A protein surface that mixes greasy side chains with charged ones poses a double problem: a binder must shield the first kind from water without stranding the second. The target here, a polymerase nucleotidyl transferase domain-containing protein from the TACK group, spreads such a mixture over helices, strands and loops. The binder is a nanobody.

Target sequence: MRDALKQFLNSVRKELGPGTRVYLFGSFARGDWLLDSDLDLIVVSSRFKDMPWHERYPLLRRMISPDIPTDILAYTPEEFEEVRRRSVIIMDAESYWVELTEEALT

Starting binder: EVQLVESGGGVVQPGRSLRLSCAASGFYDYAYAIHWVRQAPGKGLEWIGNIDGFDIAAYNPSLKSLVTISRDDSTNTLYLQMNSLRAEDTAIYYCARSLYNSPRYDYWGKGTLVTVSS

Predicted complex (target, then binder):
Amino acid sequence: MRDALKQFLNSVRKELGPGTRVYLFGSFARGDWLLDSDLDLIVVSSRFKDMPWHERYPLLRRMISPDIPTDILAYTPEEFEEVRRRSVIIMDAESYWVELTEEALT
Amino acid sequence: EVQLVESGGGVVQPGRSLRLSCAASGFYDYAYAIHWVRQAPGKGLEWIGNIDGFDIAAYNPSLKSLVTISRDDSTNTLYLQMNSLRAEDTAIYYCARSLYNSPRYDYWGKGTLVTVSS
């Protein structure tokens, strides 16, 4: 798991730029995951500004093993600030999510 | 309890327009999107488009000129406006919910049948 997340972080920053932020949420971030639990990720990048939302997921999904069930929510910084203020799901996740950095994954 | 209920289907002549409704009830969140998906007889599912929690719609490029998706927040109802209907638009039309741009739908409606026939 840790190696897959490290590869994902490196790939996404190479593709979308070093300012791209990645958050882990859901059961893996809470520590209550099961064998069939999804990996839940948020990716925030200004590069999505000119990319329709339905193109964002396929781009990101290929950067992580198909064997890992994964949900990826892809936002611009502006969209992310809106959803953080309005979504109960995202506000709840914010209380426990883990920002993925090279330090957090060492 | 989350429910999605489609309505407005029926038999319609080629070249006419039709508006379908999807009544949503139960828990709502701005992180959700609601989609229209159809299945023609003997074919797989075809994604038509969606609308997100901020009323931004996205469309299948092959259908973009023929359809419009909108939402009335006061009634929590999603609409699919279809114009210039053709025989190949005959299908069962579903609404389905996902987290924003996730391809995983957690709730589906039962569908509404549209038949385009002379």
């Amino acid at each position: 798991m840790r190696d897959a997340l490290k590869q994902f972080l490196n790939s996404v920053r190479k593709e979308l730029g070093p300012g791209t932020r990645v958050y882990l949420f859901g059961s893996f971030a809470r520590g209550d995951w099961l064998l069939d639990s999804d990996l839940d990720l948020i990716v925030v990048s200004s590069r999505f500004k000119d990319m329709p939302w339905h193109e964002r997921y396929p781009l990101l999904r290929r950067m992580i093993s198909p064997d890992i069930p994964t949900d990826i929510l892809a936002y611009t910084p502006e969209e992310f600030e809106e959803v953080r203020r309005r979504s109960v799901i995202i506000m709840d996740a914010e209380s426990y999510w883990v920002e993925l950095t090279e330090e957090a994954l060492t | 309890e989350v429910q999605l209920v489609e309505s407005g289907g029926g038999v319609v002549q080629p070249g006419r327009s039709l508006r379908l409704s999807c009544a949503a009830s139960g828990f709502y969140d701005y992180a959700y999107a609601i989609h229209w998906v159809r299945q023609a007889p003997g074919k797989g599912l075809e994604w038509i488009g969606n609308i997100d929690g901020f009323d931004i719609a996205a469309y299948n490029p092959s259908l973009k000129s023929l359809v419009t998706i909108s939402r009335d927040d006061s009634t929590n109802t999603l609409y699919l406006q279809m114009n210039s209907l053709r025989a190949e638009d005959t299908a069962i039309y579903y609404c389905a919910r996902s987290l924003y741009n996730s391809p995983r739908y957690d709730y589906w409606g039962k569908g509404t049948l549209v038949t385009v026939s002379s």

Every structure and outcome here is a computed prediction, not a laboratory measurement. Numbering runs sequentially along each chain rather than following an antibody scheme. Each trial alters the working design, the best binder so far, and is compared with it. Residues belong to the binder unless assigned to the target.

## Trial 1

Does N50V+A58L improve recognition of the target? No, predicted recognition is far worse, and no reliable binding pose emerges. In CDR2, Asn50 rests against the target's Trp53, which Ala58 only grazes. Greasier side chains might seem suited to a tryptophan, but these may have the wrong shapes for the space beside it. The starting binder remains the working design.

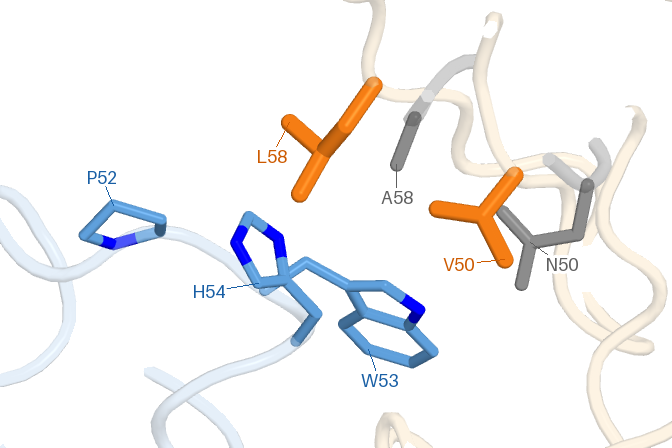
N50V+A58L near target Pro52, Trp53 and His54, with old side chains in gray, new ones in orange and target residues in blue. Dashes in these pictures mark polar contacts in a single prediction; the text follows the consensus of the predictions, so the two can differ.

## Trial 2

Had the binder carried D29S+R104H, would it hold the target more firmly? No, the predicted hold is far weaker, with no dependable pose. Asp29 in CDR1 hydrogen-bonds to target Ser87 and the backbone of target Val88 and Ile89, while Arg104 in CDR3 forms salt bridges with target Asp38 and Asp71. Both replacements are shorter and usually neutral, so either could be responsible. Neither is kept.

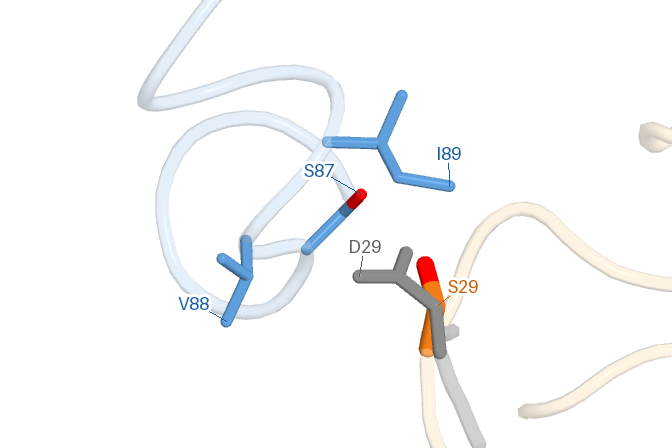
D29S, laid onto the working design's pose, with target Ser87, Val88 and Ile89.

## Trial 3

Could D29N+Y100F weaken the interaction? Yes, it is predicted to weaken greatly, and the binder can no longer be placed with confidence. Tyr100 in CDR3 lies against target Trp53 and Tyr75, and phenylalanine removes only its hydroxyl. Asparagine keeps the shape of Asp29 but loses the charge and one hydrogen-bond acceptor. That chemistry may matter at the target's backbone, although this discarded pair cannot prove it.

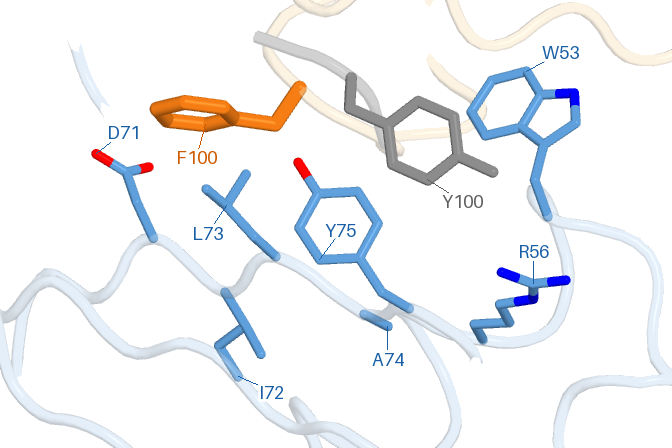
Y100F among target residues including Trp53, Arg56, Leu73 and Tyr75.

## Trial 4

Does D29M+P103I confer better recognition? No, modelled recognition falls sharply, leaving the pose uncertain. Methionine cannot reproduce the hydrogen bonds of Asp29. Meanwhile, replacing Pro103, which sits against target Tyr57, removes a ring that may hold CDR3 in shape. The working design stays as it is.

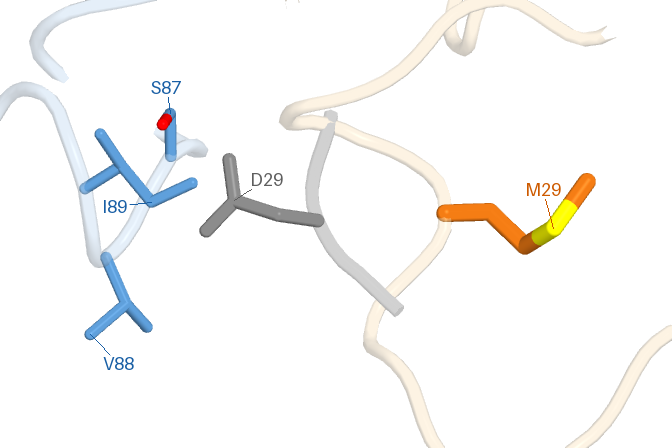
D29M, overlaid on the working design's pose, beside target Ser87, Val88 and Ile89.

## Trial 5

With I56K+Y59F, would the binder hold on more firmly? Yes, the prediction is a firmer hold. In CDR2, Ile56 has no consistent target contact, whereas Lys56 forms a salt bridge with Glu79 on a target helix. Position 59 only brushes target His54, whether as tyrosine or phenylalanine. The new charge pair is a plausible explanation, though it is not tested alone. Both changes enter the working design.

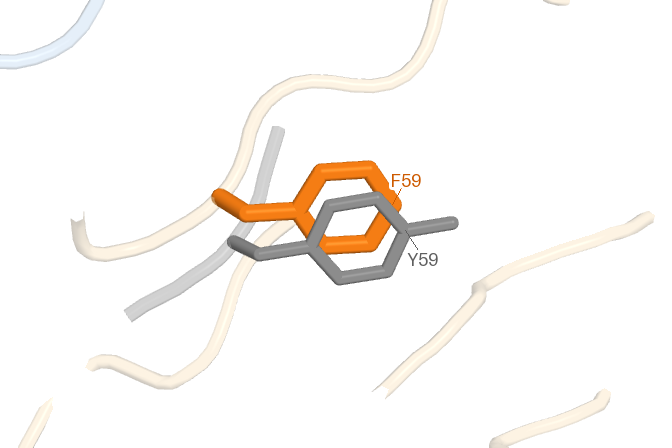
Y59F, with no target residue close enough to be drawn.

## Trial 6

Could N50Y+N101F weaken the interaction? Yes, a large loss is predicted. Asn101 in CDR3 touches target Trp53 and Leu73 and hydrogen-bonds to the backbone of target Ala74. Phe101 meets target Trp53 and Tyr75 but cannot make that bond. Tyr50 retains its position's contact with target Trp53, while Ala58 and Tyr100 lose theirs. The added rings may crowd their neighbours away from the tryptophan, and the pair is dropped.

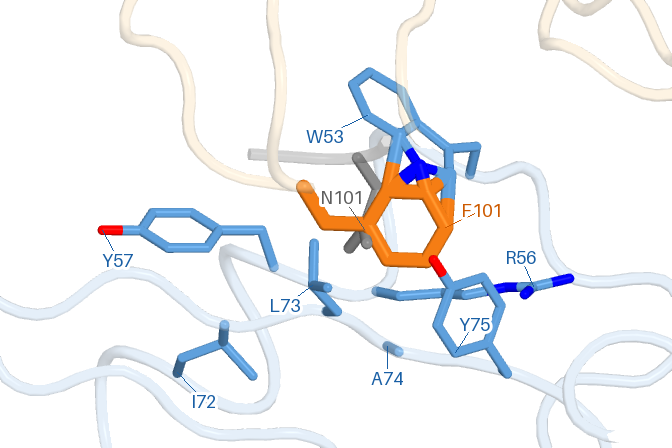
N101F with target residues including Trp53, Leu73, Ala74 and Tyr75.

## Trial 7

Does P103G+R104K improve recognition? No, computed recognition worsens. Gly103 scarcely reaches target Tyr57, where the proline rested. Lys104 keeps the salt bridge to target Asp38 but only touches target Asp71. Hydrogen bonds from Tyr100 to target Arg56 and from Ser102 to target Asp71 also disappear, suggesting a looser fit along CDR3. Neither change is carried forward.

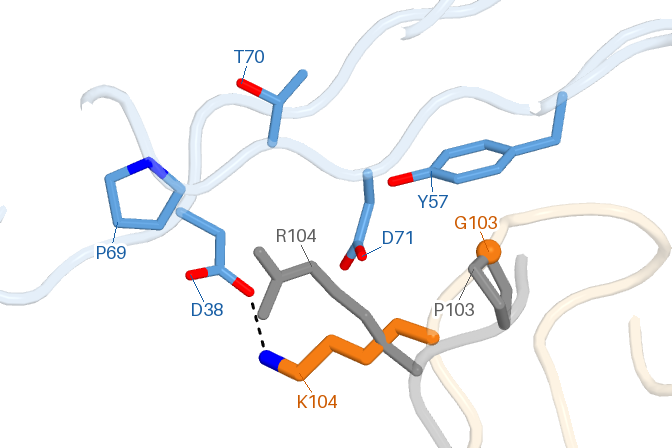
P103G+R104K with target Asp38, Tyr57, Pro69, Thr70 and Asp71.

## Trial 8

Had the binder carried Y30W+Y100H, would its grip be firmer? No, the predicted grip is much weaker, and no convincing complex forms. In the working design, Tyr30 of CDR1 leans on target Arg86 and Ser87, while Tyr100 hydrogen-bonds to target Trp53, Arg56 and Glu79. Tryptophan may be too bulky at 30, or histidine poorly accommodated at 100, but the contacts cannot settle which. Both are set aside.

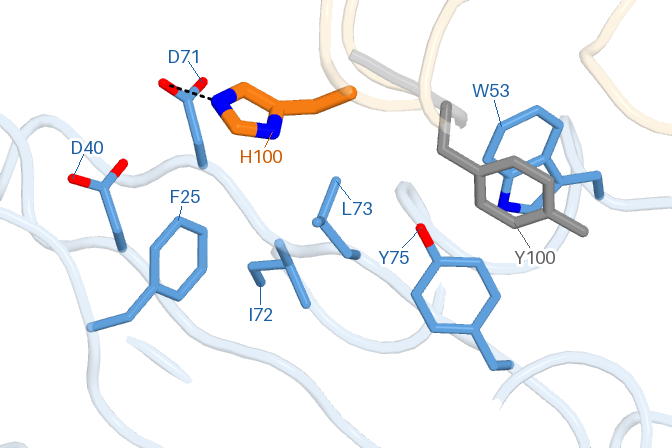
Y100H among target residues including Phe25, Trp53, Asp71 and Tyr75.

## Trial 9

Could A31T+S102A weaken the interaction? Yes, it is expected to weaken it severely. Thr31 in CDR1 touches target Ile90 just as alanine does. Ala102 trades the serine's hydrogen bond to target Asp71 for contact with target Tyr57. Elsewhere, Tyr30, Trp47 and Phe54 lose contact with target Ser87, Trp53 and Arg86, respectively. Such scattered losses suggest that the whole binder shifts. The working design is unchanged.

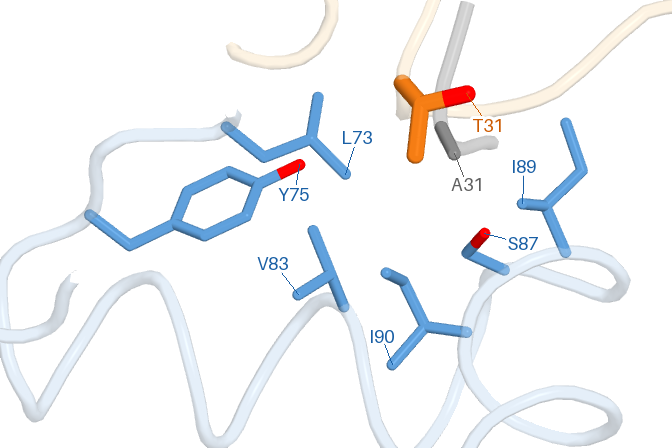
A31T near target residues including Val83, Ser87, Ile89 and Ile90.

## Trial 10

Does Y30F+R104W confer better recognition? No, predicted recognition is about the same. Phe30 keeps the contacts with target Arg86 and Ser87 and adds target Glu82 and Val83. Trp104 gives up the salt bridges but still lies against target Asp71 and hydrogen-bonds to the backbone of target Thr70. Phe54 exchanges target Val83 and Arg86 for Glu79, and Tyr100 loses its bond to target Trp53. Gains may offset losses, so the charge at 104 looks dispensable here. The pair is not adopted.

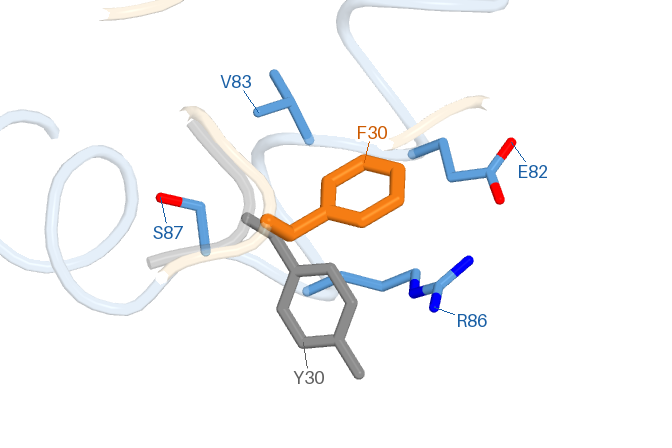
Y30F with target Glu82, Val83, Arg86 and Ser87.

## Trial 11

With F27I+Y100V, would the binder hold on more firmly? No, the modelled hold is far weaker, with no trustworthy pose. Phe27 in CDR1 only skims target Ile89, so any role it has may lie in shaping its own loop. Valine removes the ring and hydroxyl of Tyr100 and adds a branch beside the backbone, which could distort CDR3. The cause is unresolved, and neither change stays.

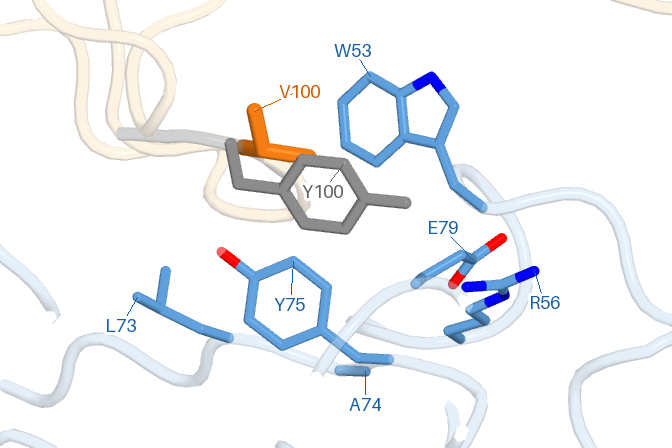
Y100V with target residues including Trp53, Arg56, Tyr75 and Glu79.

## Trial 12

Could D29F+F54L weaken the interaction? Yes, the predicted loss is large, and the binder's placement becomes unreliable. Phenylalanine puts a nonpolar ring where Asp29 bonds to the target's backbone. In CDR2, leucine replaces the flat ring of Phe54, which covers target Glu82, Val83 and Arg86. Either could unsettle this side of the interface, and both are discarded.

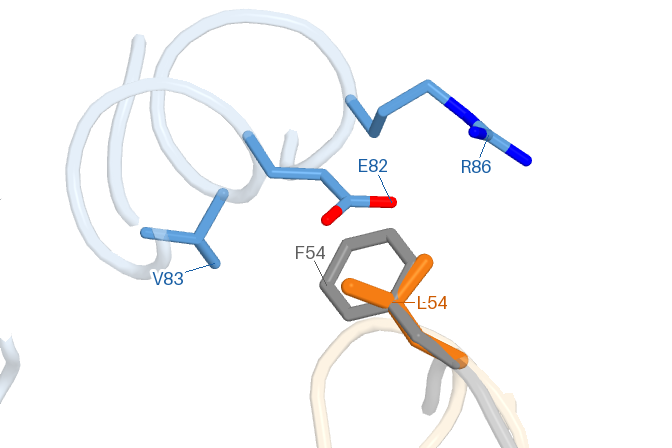
F54L, laid onto the working design's pose, with target Glu82, Val83 and Arg86.

## Trial 13

Does A58D+Y100G improve recognition? Yes, predicted recognition improves. Ala58 simply rests on target Trp53, whereas Asp58 touches target Trp53 and His54 and hydrogen-bonds to both backbones and the histidine side chain. These residues begin a helix, where exposed backbone NH groups typically suit a carboxylate.

Gly100 loses the tyrosine's hydrogen bonds and packing, only grazing target Trp53 and Leu73. Asp52 gains contact with target Trp53 as Trp47 and Asn50 lose it, and Ser102 swaps its bond to target Asp71 for contact with target Tyr57. The new bonds may outweigh the loss of the tyrosine, or glycine may let the loops settle better. Both changes join the working design.

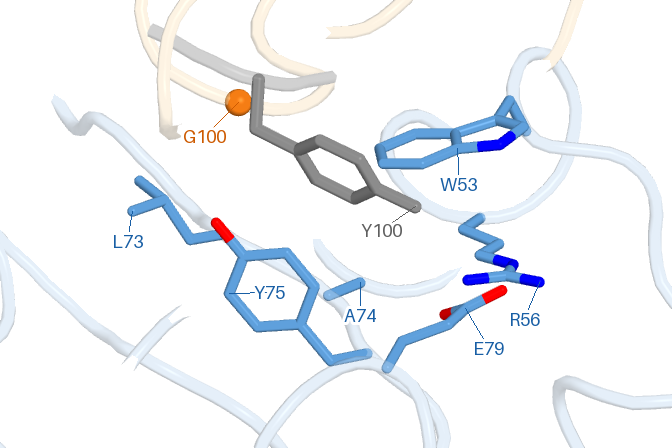
Y100G with target Trp53, Arg56, Leu73, Ala74, Tyr75 and Glu79.

## Trial 14

Had the binder carried Y32A+D52A, would its grip be firmer? No, it is predicted to be weaker. Tyr32 in CDR1 lies against target Ile89, while Ala32 makes no lasting contact. Ala52 in CDR2 still touches target Trp53, so the missing ring is the more visible loss, though not a proven cause. Phe54 also leaves target Val83 and Arg86. New contacts of Phe27 with target Val88, and of Tyr30 with target Glu82 and Val83, apparently fail to compensate. The pair is dropped.

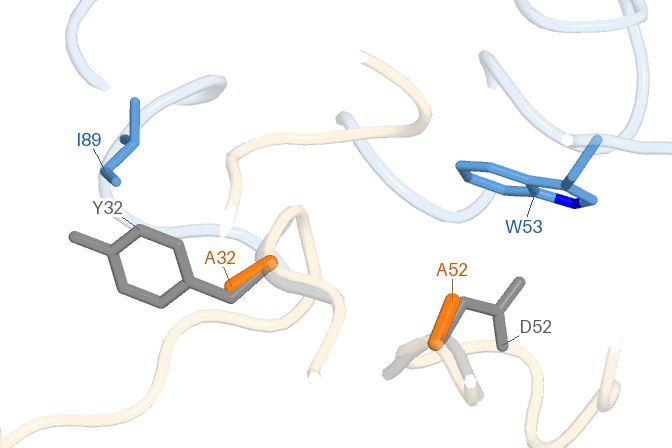
Y32A+D52A with target Trp53 and Ile89.

## Trial 15

Could D29S+A31V weaken the interaction? Yes, the computed interaction is much weaker and lacks a credible pose. Serine is probably a poor substitute for the carboxylate of Asp29. Valine, like threonine earlier, adds a branch where Ala31 fits against target Ile90, so crowding is also possible. The working design stands.

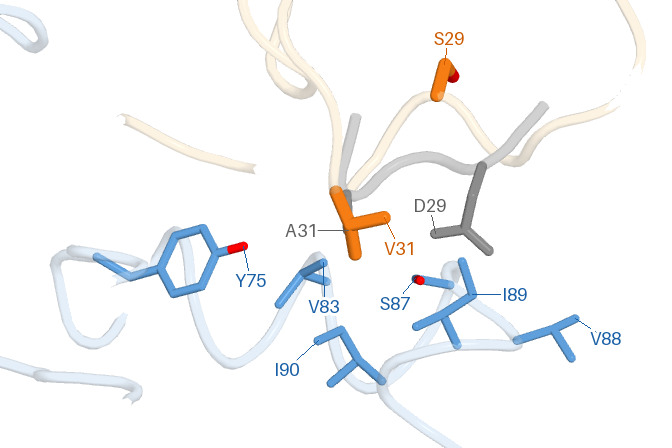
D29S+A31V near target residues including Ser87, Val88, Ile89 and Ile90.

## Trial 16

Does D29Q+D52Y confer better recognition? No, predicted recognition is far poorer, with the binding pose in doubt. Glutamine can form hydrogen bonds, but it is neutral and longer than Asp29, so it may not match the target's backbone. Tyrosine adds considerable bulk where Asp52 meets target Trp53. Neither change is kept.

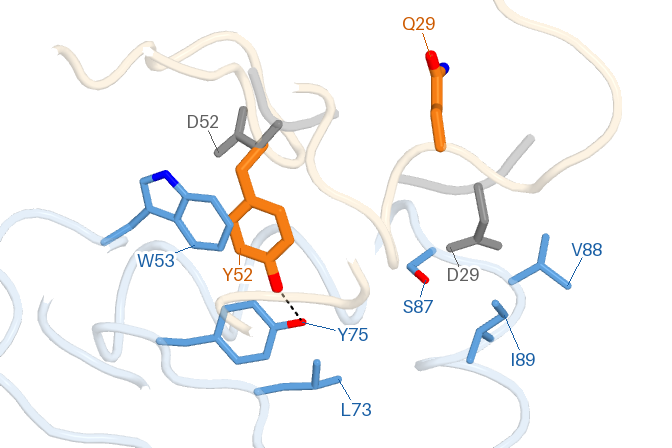
D29Q+D52Y with target residues including Trp53, Ser87, Val88 and Ile89.

## What this target wants

The best design overall comes from trial 13 and carries I56K+A58D+Y59F+Y100G. It is predicted to bind far better than the starting binder, with moderate confidence in its modelled interface.

Final binder: EVQLVESGGGVVQPGRSLRLSCAASGFYDYAYAIHWVRQAPGKGLEWIGNIDGFDKADFNPSLKSLVTISRDDSTNTLYLQMNSLRAEDTAIYYCARSLGNSPRYDYWGKGTLVTVSS

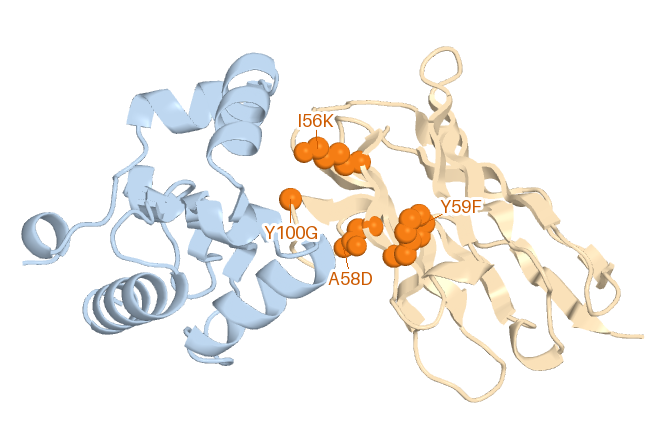
The final complex, with the target in pale blue, the binder in pale orange and side chains that differ from the start as orange spheres.

The predictions favor aspartates facing the target's backbone where helices begin: Asp29 at target Ser87 to Ile89, and Asp58 at target Trp53 and His54. Every variant lacking Asp29 fares far worse, even with asparagine in its place. They also favor Lys56 opposite target Glu79. All changes come in pairs, however, so each single-position preference is an inference.

Around these polar anchors, the favored design places aromatic rings at 30 and 54 near target Arg86, Tyr32 on target Ile89 and a small Ala31 against target Ile90. In CDR3, Leu99 covers target Leu73 and Ile89, Asn101 and Ser102 bond to the backbone of a target strand, and Pro103 rests on target Tyr57. Arg104 pairs with target Asp38 and Asp71, although tryptophan is tolerated there alongside Phe30. Position 100 needs no side chain when Asp58 is present.

The predictions argue against replacing Asp29, adding a branch at 31, trimming Tyr32, giving up Pro103, or putting larger or greasier side chains at 50, 52 and 101 around target Trp53.